# Side-chain choices in a minibinder against a HepT-like domain-containing protein

The target is a HepT-like domain-containing protein from Alphaproteobacteria.

Target sequence: MTDARWSEVEGDLAAACRHFDFAARPFDAGGFEVAGLDGYRARMGFQHAMHAAHTSLEGALVRILEILGEEVPVGRSWHGDLLKRASKPLRIARHDRPAILTPDVARDAAETRRFRHRADRDHDSFIPERSPPSVEAARRLARTLGPCIDAVRERIDPPEAPRPG

Starting binder sequence: SDDDEAEIKFMRENFKELFKLIDELEAIAKEKGNDKLLNQLKELRKKFEKMYEDLPEHLDEVYHEWLFGPDLPYFIEVADKVEALEQ

The two are predicted to dock like this:
């Protein structure tokens, strides 16, 4: 019997990474600054990919909280609360677990979440040969999210010892 | 929360851009005398206006409907047909 809890986490993470990787493609094709419908289509493709990426990431984080026995955030602010919860260590009674997202991954996730609707070049860097911060964050997340969660899994759900009682 | 307010603001800007595109497409359809496409744009505008009005109280539902519902793909089809009228 496979560990279905972590298999679903892995599936959601793989989907998130694929969507983050795909989000940069309309920008790489030069489509974001095109006027009219073609530019709108490119920017909507970016927004769709970012939304799909965040839906998948949030699914993975919710499942990790459930594995840990933690209550999942609810209410109108649950998206931001989930990210905040995953970004900080938790020490409650006998429950002591590390942050699920490393500081760099958390920063990139917050950046992509804030700008997932629009790949805005108005962010603090106006260097023409550089990608927008949200596109760069998405590229990093596509590489870093899997290893980040793999590392925390080893700490919070390590393999059982050979001689269990 | 501050994150929800930022998301609402960005979605409002996306809808405003969409309405500007609809204005331009309606002008083309009207100039070319294509009443069918003009009426389709007017129907789409009404649907998007309702999503826009619902944004502050129903962010997740509007966002999901906008991204995954039928109206945005249909708008793209209509917009392509209108642009074809010019060439």
């Amino acid at each position: 019997m496979t560990d279905a809890r972590w298999s679903e986490v892995e599936g959601d993470l793989a989907a998130a990474c694929r969507h983050f990787d795909f989000a940069a493609r309309p920008f790489d094709a030069g489509g974001f600054e095109v006027a009219g419908l073609d530019g709108y289509r490119a920017r909507m493709g970016f927004q769709h990919a970012m939304h799909a990426a965040h839906t998948s990431l949030e699914g993975a984080l919710v499942r990790i909280l459930e594995i840990l026995g933690e209550e999942v955030p609810v209410g109108r602010s649950w998206h931001g609360d989930l990210l905040k919860r995953a970004s900080k260590p938790l020490r409650i009674a006998r429950h002591d677990r590390p942050a699920i997202l490393t500081p760099d991954v958390a920063r990139d996730a917050a950046e992509t979440r804030r700008f997932r609707h629009r790949a805005d070049r108005d962010h603090d860097s106006f260097i023409p040969e550089r990608s927008p911060p949200s596109v760069e964050a998405a590229r990093r997340l596509a590489r870093t999210l899997g290893p980040c969660i793999d590392a925390v899994r080893e700490r919070i759900d390590p393999p059982e010892a050979p001689r269990p009682g | 929360s501050d994150d929800d307010e930022a998301e609402i603001k960005f979605m409002r800007e996306n809808f405003k851009e969409l309405f500007k595109l609809i204005d331009e497409l309606e002008a083309i359809a009207k100039e070319k005398g294509n009443d069918k496409l003009l009426n389709q744009l007017k129907e789409l505008r009404k649907k998007f206006e309702k999503m826009y009005e619902d944004l502050p109280e129903h962010l997740d539902e509007v966002y999901h409907e906008w991204l995954f519902g039928p109206d945005l793909p249909y708008f793209i089809e209509v917009a392509d047909k209108v642009e074809a009228l010019e060439q």

All structures and effects here are computed rather than measured, with each outcome drawn from a comparison of predicted interfaces.

1. With the starting binder as the template, what happens on mutating Asp3 to Glu, Leu21 to Tyr and Ile76 to Ala? Asp3 forms a salt bridge with target Arg113, Leu21 rests against target Gly36 and Tyr40, and Ile76 grazes target Leu37 and Arg41. The modelled interface deteriorates, and the template stays. The variant cannot be placed reliably on the target, so crowding at position 21 and lost packing at position 76 are only possible explanations.

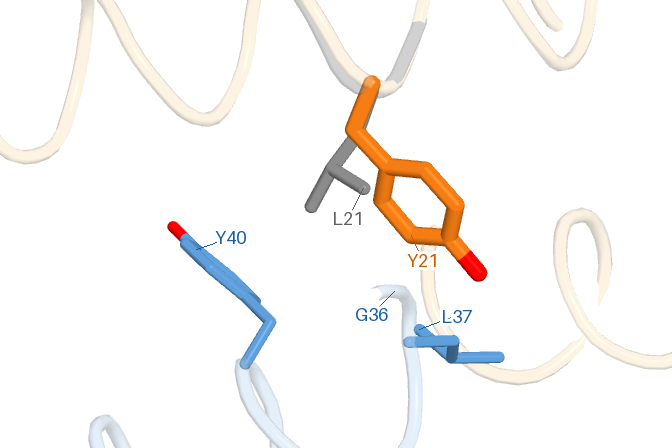
Leu21 to Tyr is overlaid on the template's pose near target Gly36, Leu37 and Tyr40, with the old side chain gray, the new one orange and target residues blue. Here and below, any dashes link polar atoms that lie close in one sampled model; a bond that most other predictions lack is treated as absent in the text.

2. How does the binder respond to Pro56 to Leu, Tyr63 to Ala and Leu72 to Glu? Only Tyr63 has steady contacts, lying against target His51 and hydrogen bonding to target Arg116. The modelled interface deteriorates, so the mutations are dropped. No dependable pose emerges, and the loss cannot be assigned to any one change, since even residues away from the target may matter to the binder's fold.

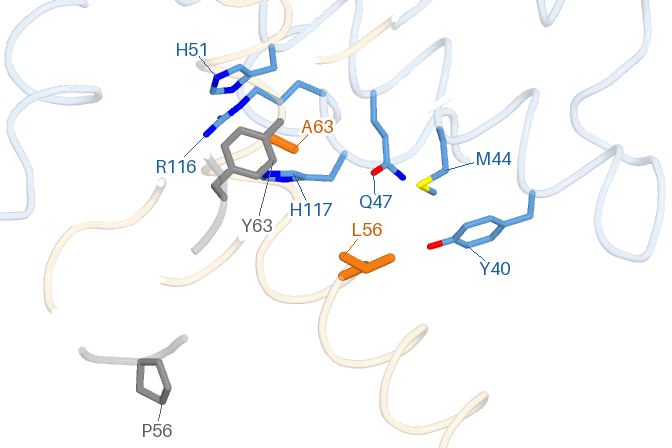
Tyr63 to Ala and Pro56 to Leu are overlaid on the template's pose, with target residues including His51 and Arg116.

3. What does Ile76 to Phe do in the binder's fourth helix, where isoleucine only brushes target Leu37 and Arg41? The modelled interface improves greatly, and this variant becomes the template. Phe76 nestles against target Leu37, Tyr40 and Arg41, probably because its broad ring fills space that isoleucine leaves open. Elsewhere, binder Asn14 moves its hydrogen bond from target Gln47 to target Tyr40, which also gains one from binder Trp66.

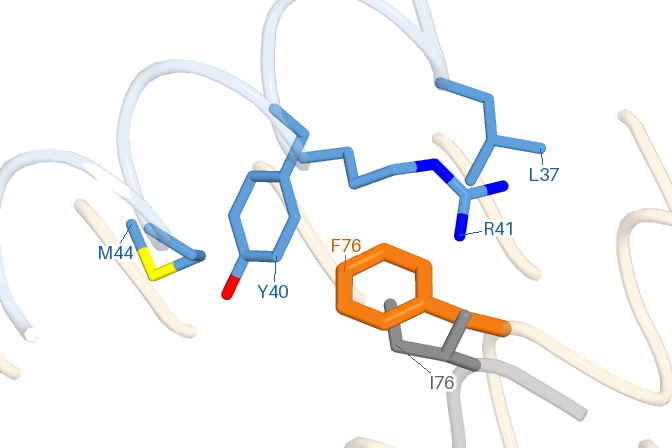
Ile76 to Phe is shown with target Leu37, Tyr40, Arg41 and Met44.

4. What follows from pairing Leu67 to Ser with Phe76 to Thr? Leu67, in the third helix, contacts target Gln47, His48 and His51, while Phe76 covers target Leu37, Tyr40 and Arg41. The modelled interface deteriorates sharply, and the template is retained. The variant's placement is uncertain, but small polar side chains plausibly strip hydrophobic packing from both patches. Their separate effects are unknown.

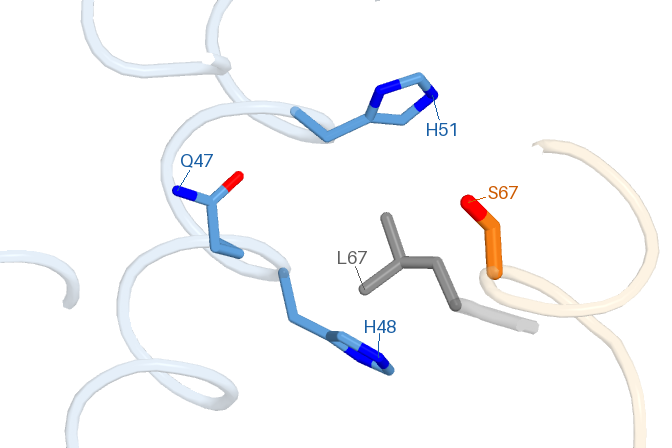
Leu67 to Ser is overlaid on the template's pose beside target Gln47, His48 and His51.

5. Binder Phe68 leans on target His48 and His51, so what comes of Phe68 to Gln? The modelled interface improves, and the mutation is carried forward. Gln68 stays against target His51 and adds a hydrogen bond to it, suggesting that an amide suits this polar spot. Binder Phe10 also picks up target Phe115 and binder His64 meets target His51, although some contacts fade, including the hydrogen bond from binder Trp66 to target Tyr40.

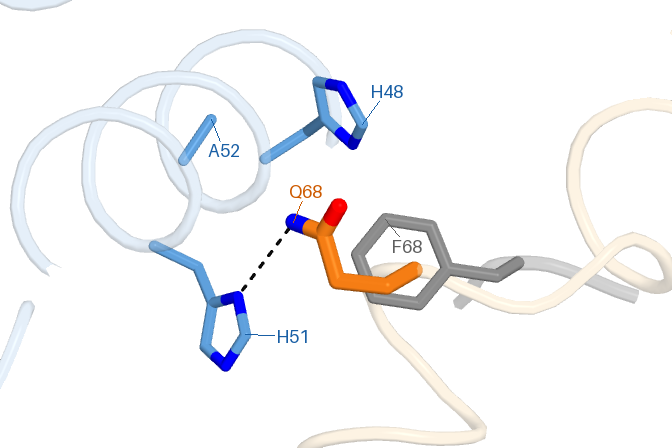
Phe68 to Gln appears with target His48, His51 and Ala52.

6. What is the effect of His64 to Thr together with Trp66 to Phe? His64 touches target His51, and Trp66 sits on target Met44. The modelled interface improves, giving a new template. Both replacements keep the same partners, while binder Glu7 gains contact with target His117 and binder Phe10 with target Ala119. The smaller side chains may let the helices settle more comfortably, but neither mutation can be credited alone.

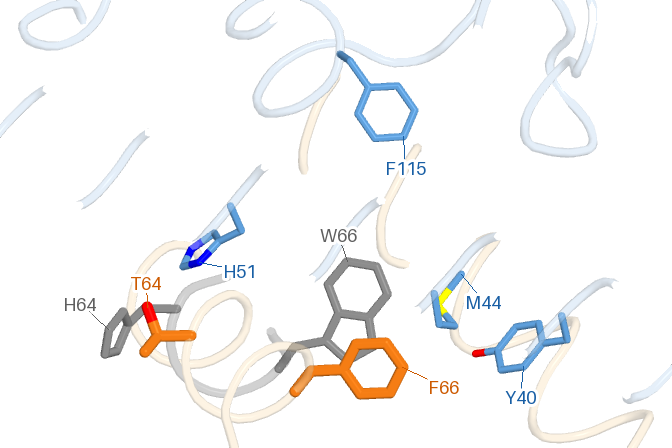
Trp66 to Phe and His64 to Thr are drawn with target Tyr40, Met44, His51 and Phe115.

7. How does a variant with Glu7 to Tyr, Glu17 to Val and Gln68 to Leu compare? Glu7 touches target His117, Glu17 contacts target Tyr40 and pairs with target Arg43, and Gln68 hydrogen bonds to the target's His51 and His48 backbone. The modelled interface is about the same, so the template stands. Tyr7 hydrogen bonds to target Arg116, Val17 keeps target Tyr40 but loses the salt bridge, and Leu68 lies against target His48, His51 and Ala52. Gains and losses may cancel.

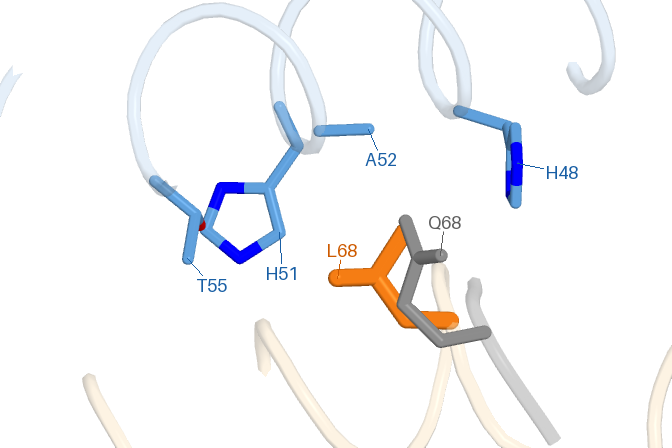
Gln68 to Leu is shown beside target His48, His51, Ala52 and Thr55.

8. What happens with Phe76 to Leu, at the ring that spans target Leu37, Tyr40 and Arg41? The modelled interface deteriorates, and Phe76 stays. Of those partners, Leu76 reaches only Arg41, and neighbouring binder Phe75 loses target Leu37. Since both leucine and isoleucine fall short of phenylalanine, this patch seems to need the reach and flat face of a ring as well as hydrophobicity.

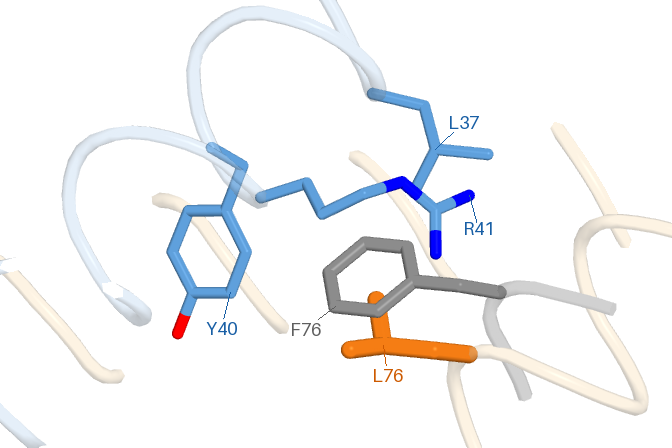
Phe76 to Leu appears with target Leu37, Tyr40 and Arg41.

9. Binder Glu83 rests on target Leu37, so what does Glu83 to Leu bring? The modelled interface is essentially unchanged, and the template keeps glutamate. Leu83 makes only glancing contact with target Leu37, probably too little for the hydrophobic match to count.

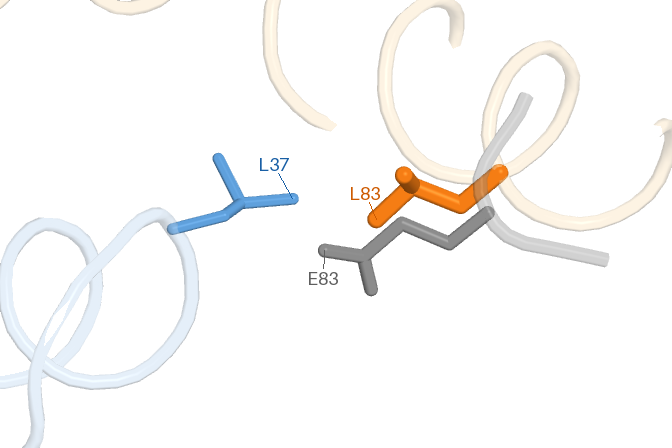
Glu83 to Leu is drawn next to target Leu37.

10. What if Glu83 to Leu is combined with Glu7 to Phe and Tyr63 to Val? Glu83 touches target Leu37, Glu7 touches target His117, and Tyr63 lies against target His51 and Arg116, hydrogen bonding to the latter's backbone. The modelled interface improves, and all three mutations enter the template. Phe7 lies against target Arg114, which now forms salt bridges with binder Asp3, Asp4 and Asp60, while Asp4 gives up target Arg76. Val63 and Leu83 hardly reach the target. The gain plausibly comes from surrounding Arg114 with a ring and acidic groups, though the roles of Phe7 and Val63 are not separated.

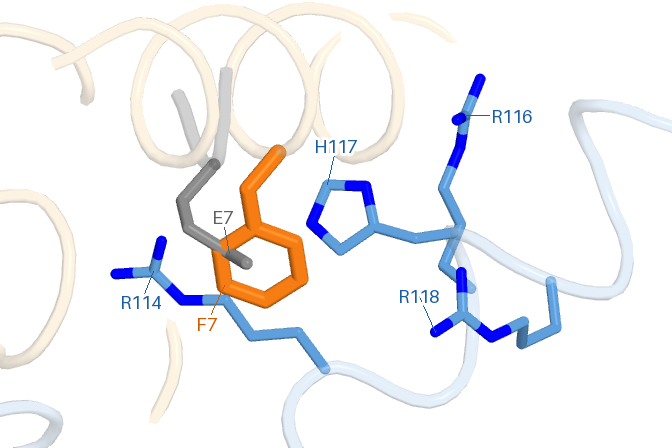
Glu7 to Phe is shown with target Arg114, Arg116, His117 and Arg118.

11. How does Phe7 to Tyr affect the first helix, where the ring meets target Arg114? The modelled interface holds about level, and Phe7 remains. Tyr7 makes the same contact, which suggests that either ring serves and the hydroxyl adds little.

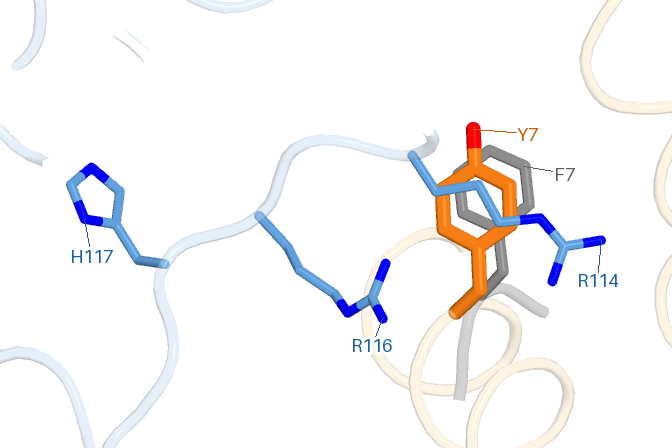
Phe7 to Tyr appears beside target Arg114, Arg116 and His117.

12. Binder Phe66 sits on target Met44, so what results from Phe66 to Ile? The modelled interface deteriorates, and the variant is set aside. Ile66 scarcely reaches target Met44, binder Phe76 loses that same partner, and the salt bridge from binder Asp3 to target Arg113 disappears. Methionine often packs well with aromatic rings, and both tryptophan and phenylalanine make this contact, so isoleucine is probably too short.

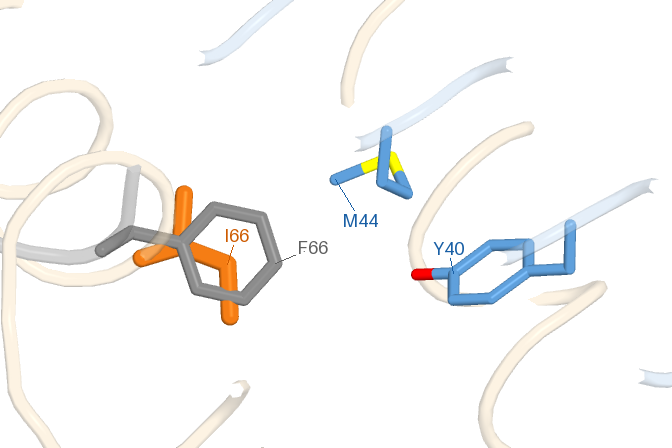
Phe66 to Ile is drawn with target Tyr40 and Met44.

13. What does Leu18 to Ser do, given that the leucine contacts target Tyr40? The modelled interface shows little change, and the template is kept. Ser18 still touches target Tyr40, and binder Phe75 now does too, perhaps making up for the lost bulk.

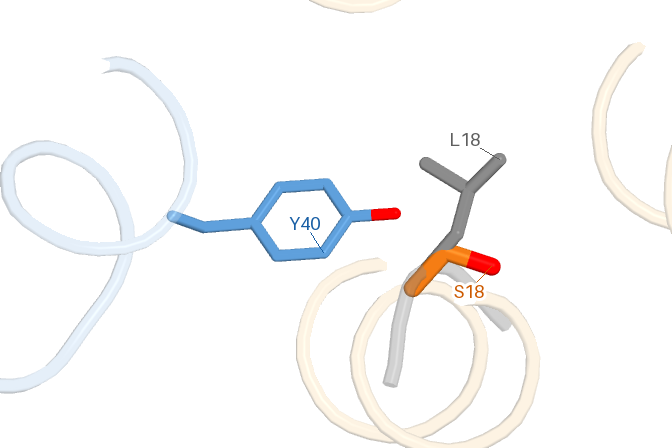
Leu18 to Ser is shown next to target Tyr40.

14. How does Leu67 to Trp fare? Leu67 fits against target Gln47, His51 and Phe115, and its backbone hydrogen bonds to target His48. The modelled interface deteriorates greatly, so leucine stays. Trp67 keeps most of these partners and reaches target Met44, but no longer meets target Phe115. Binder Phe10 also loses Phe115, and binder Asp4 and Phe7 lose target Arg114. The bulky indole probably pushes the first helix away from that part of the target.

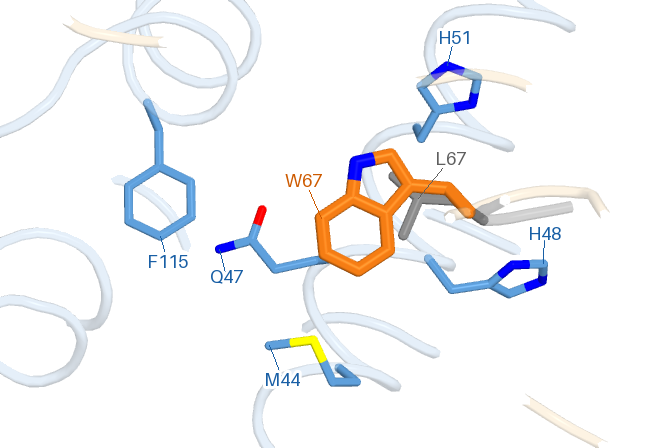
Leu67 to Trp appears among target Met44, Gln47, His48, His51 and Phe115.

15. What comes of Glu57 to Asp in the second helix, where glutamate skims target Arg76? The modelled interface stays much as it is, as does the template. Asp57 keeps the charge and the same faint contact, so side-chain length appears to matter little here.

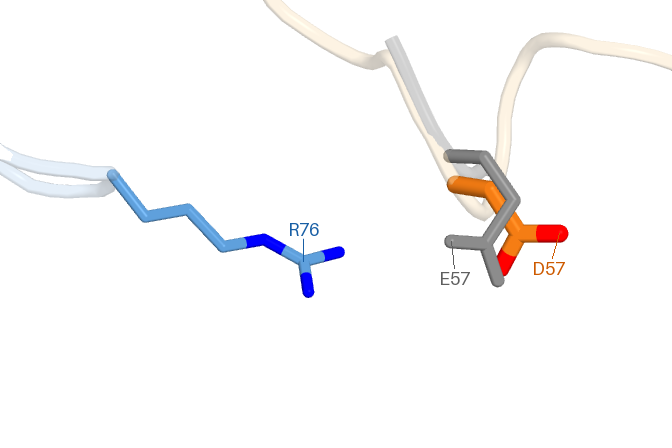
Glu57 to Asp is drawn beside target Arg76.

The best design overall is variant 10, whose modelled interface is confidently predicted and greatly improved over the start. It carries Glu7 to Phe, Tyr63 to Val, His64 to Thr, Trp66 to Phe, Phe68 to Gln, Ile76 to Phe and Glu83 to Leu.

Final binder sequence: SDDDEAFIKFMRENFKELFKLIDELEAIAKEKGNDKLLNQLKELRKKFEKMYEDLPEHLDEVVTEFLQGPDLPYFFEVADKVLALEQ

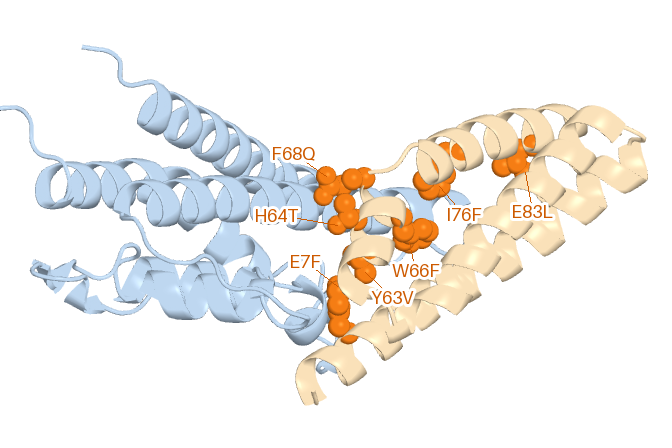
The final complex is shown with the target pale blue, the binder pale orange and side chains that differ from the start as orange spheres.

The predictions favor a binder with closely fitted hydrophobic side chains along the target's helical surface from Leu37 to His51. The clearest preferences are phenylalanine at binder position 76, covering target Leu37, Tyr40, Arg41 and Met44, an aromatic ring at 66 against target Met44, and leucine at 67 among target Gln47, His51 and Phe115.

Around this core, they favor hydrogen bonding to target His51, supplied by binder Gln68 and Thr64. Target Arg114 is well served by an aromatic residue at binder position 7 with acidic residues at 3, 4 and 60, although that arrangement comes from combined mutations. Binder Glu17 and Asp80 add salt bridges to target Arg43 and Arg41, respectively, but neither is tested alone.

Binder positions 18, 57 and 83 tolerate the replacements tried. The choices to avoid, as modelled, are an aliphatic side chain in place of the ring at 66 or 76, tryptophan at 67, and small polar residues at 67 and 76 together.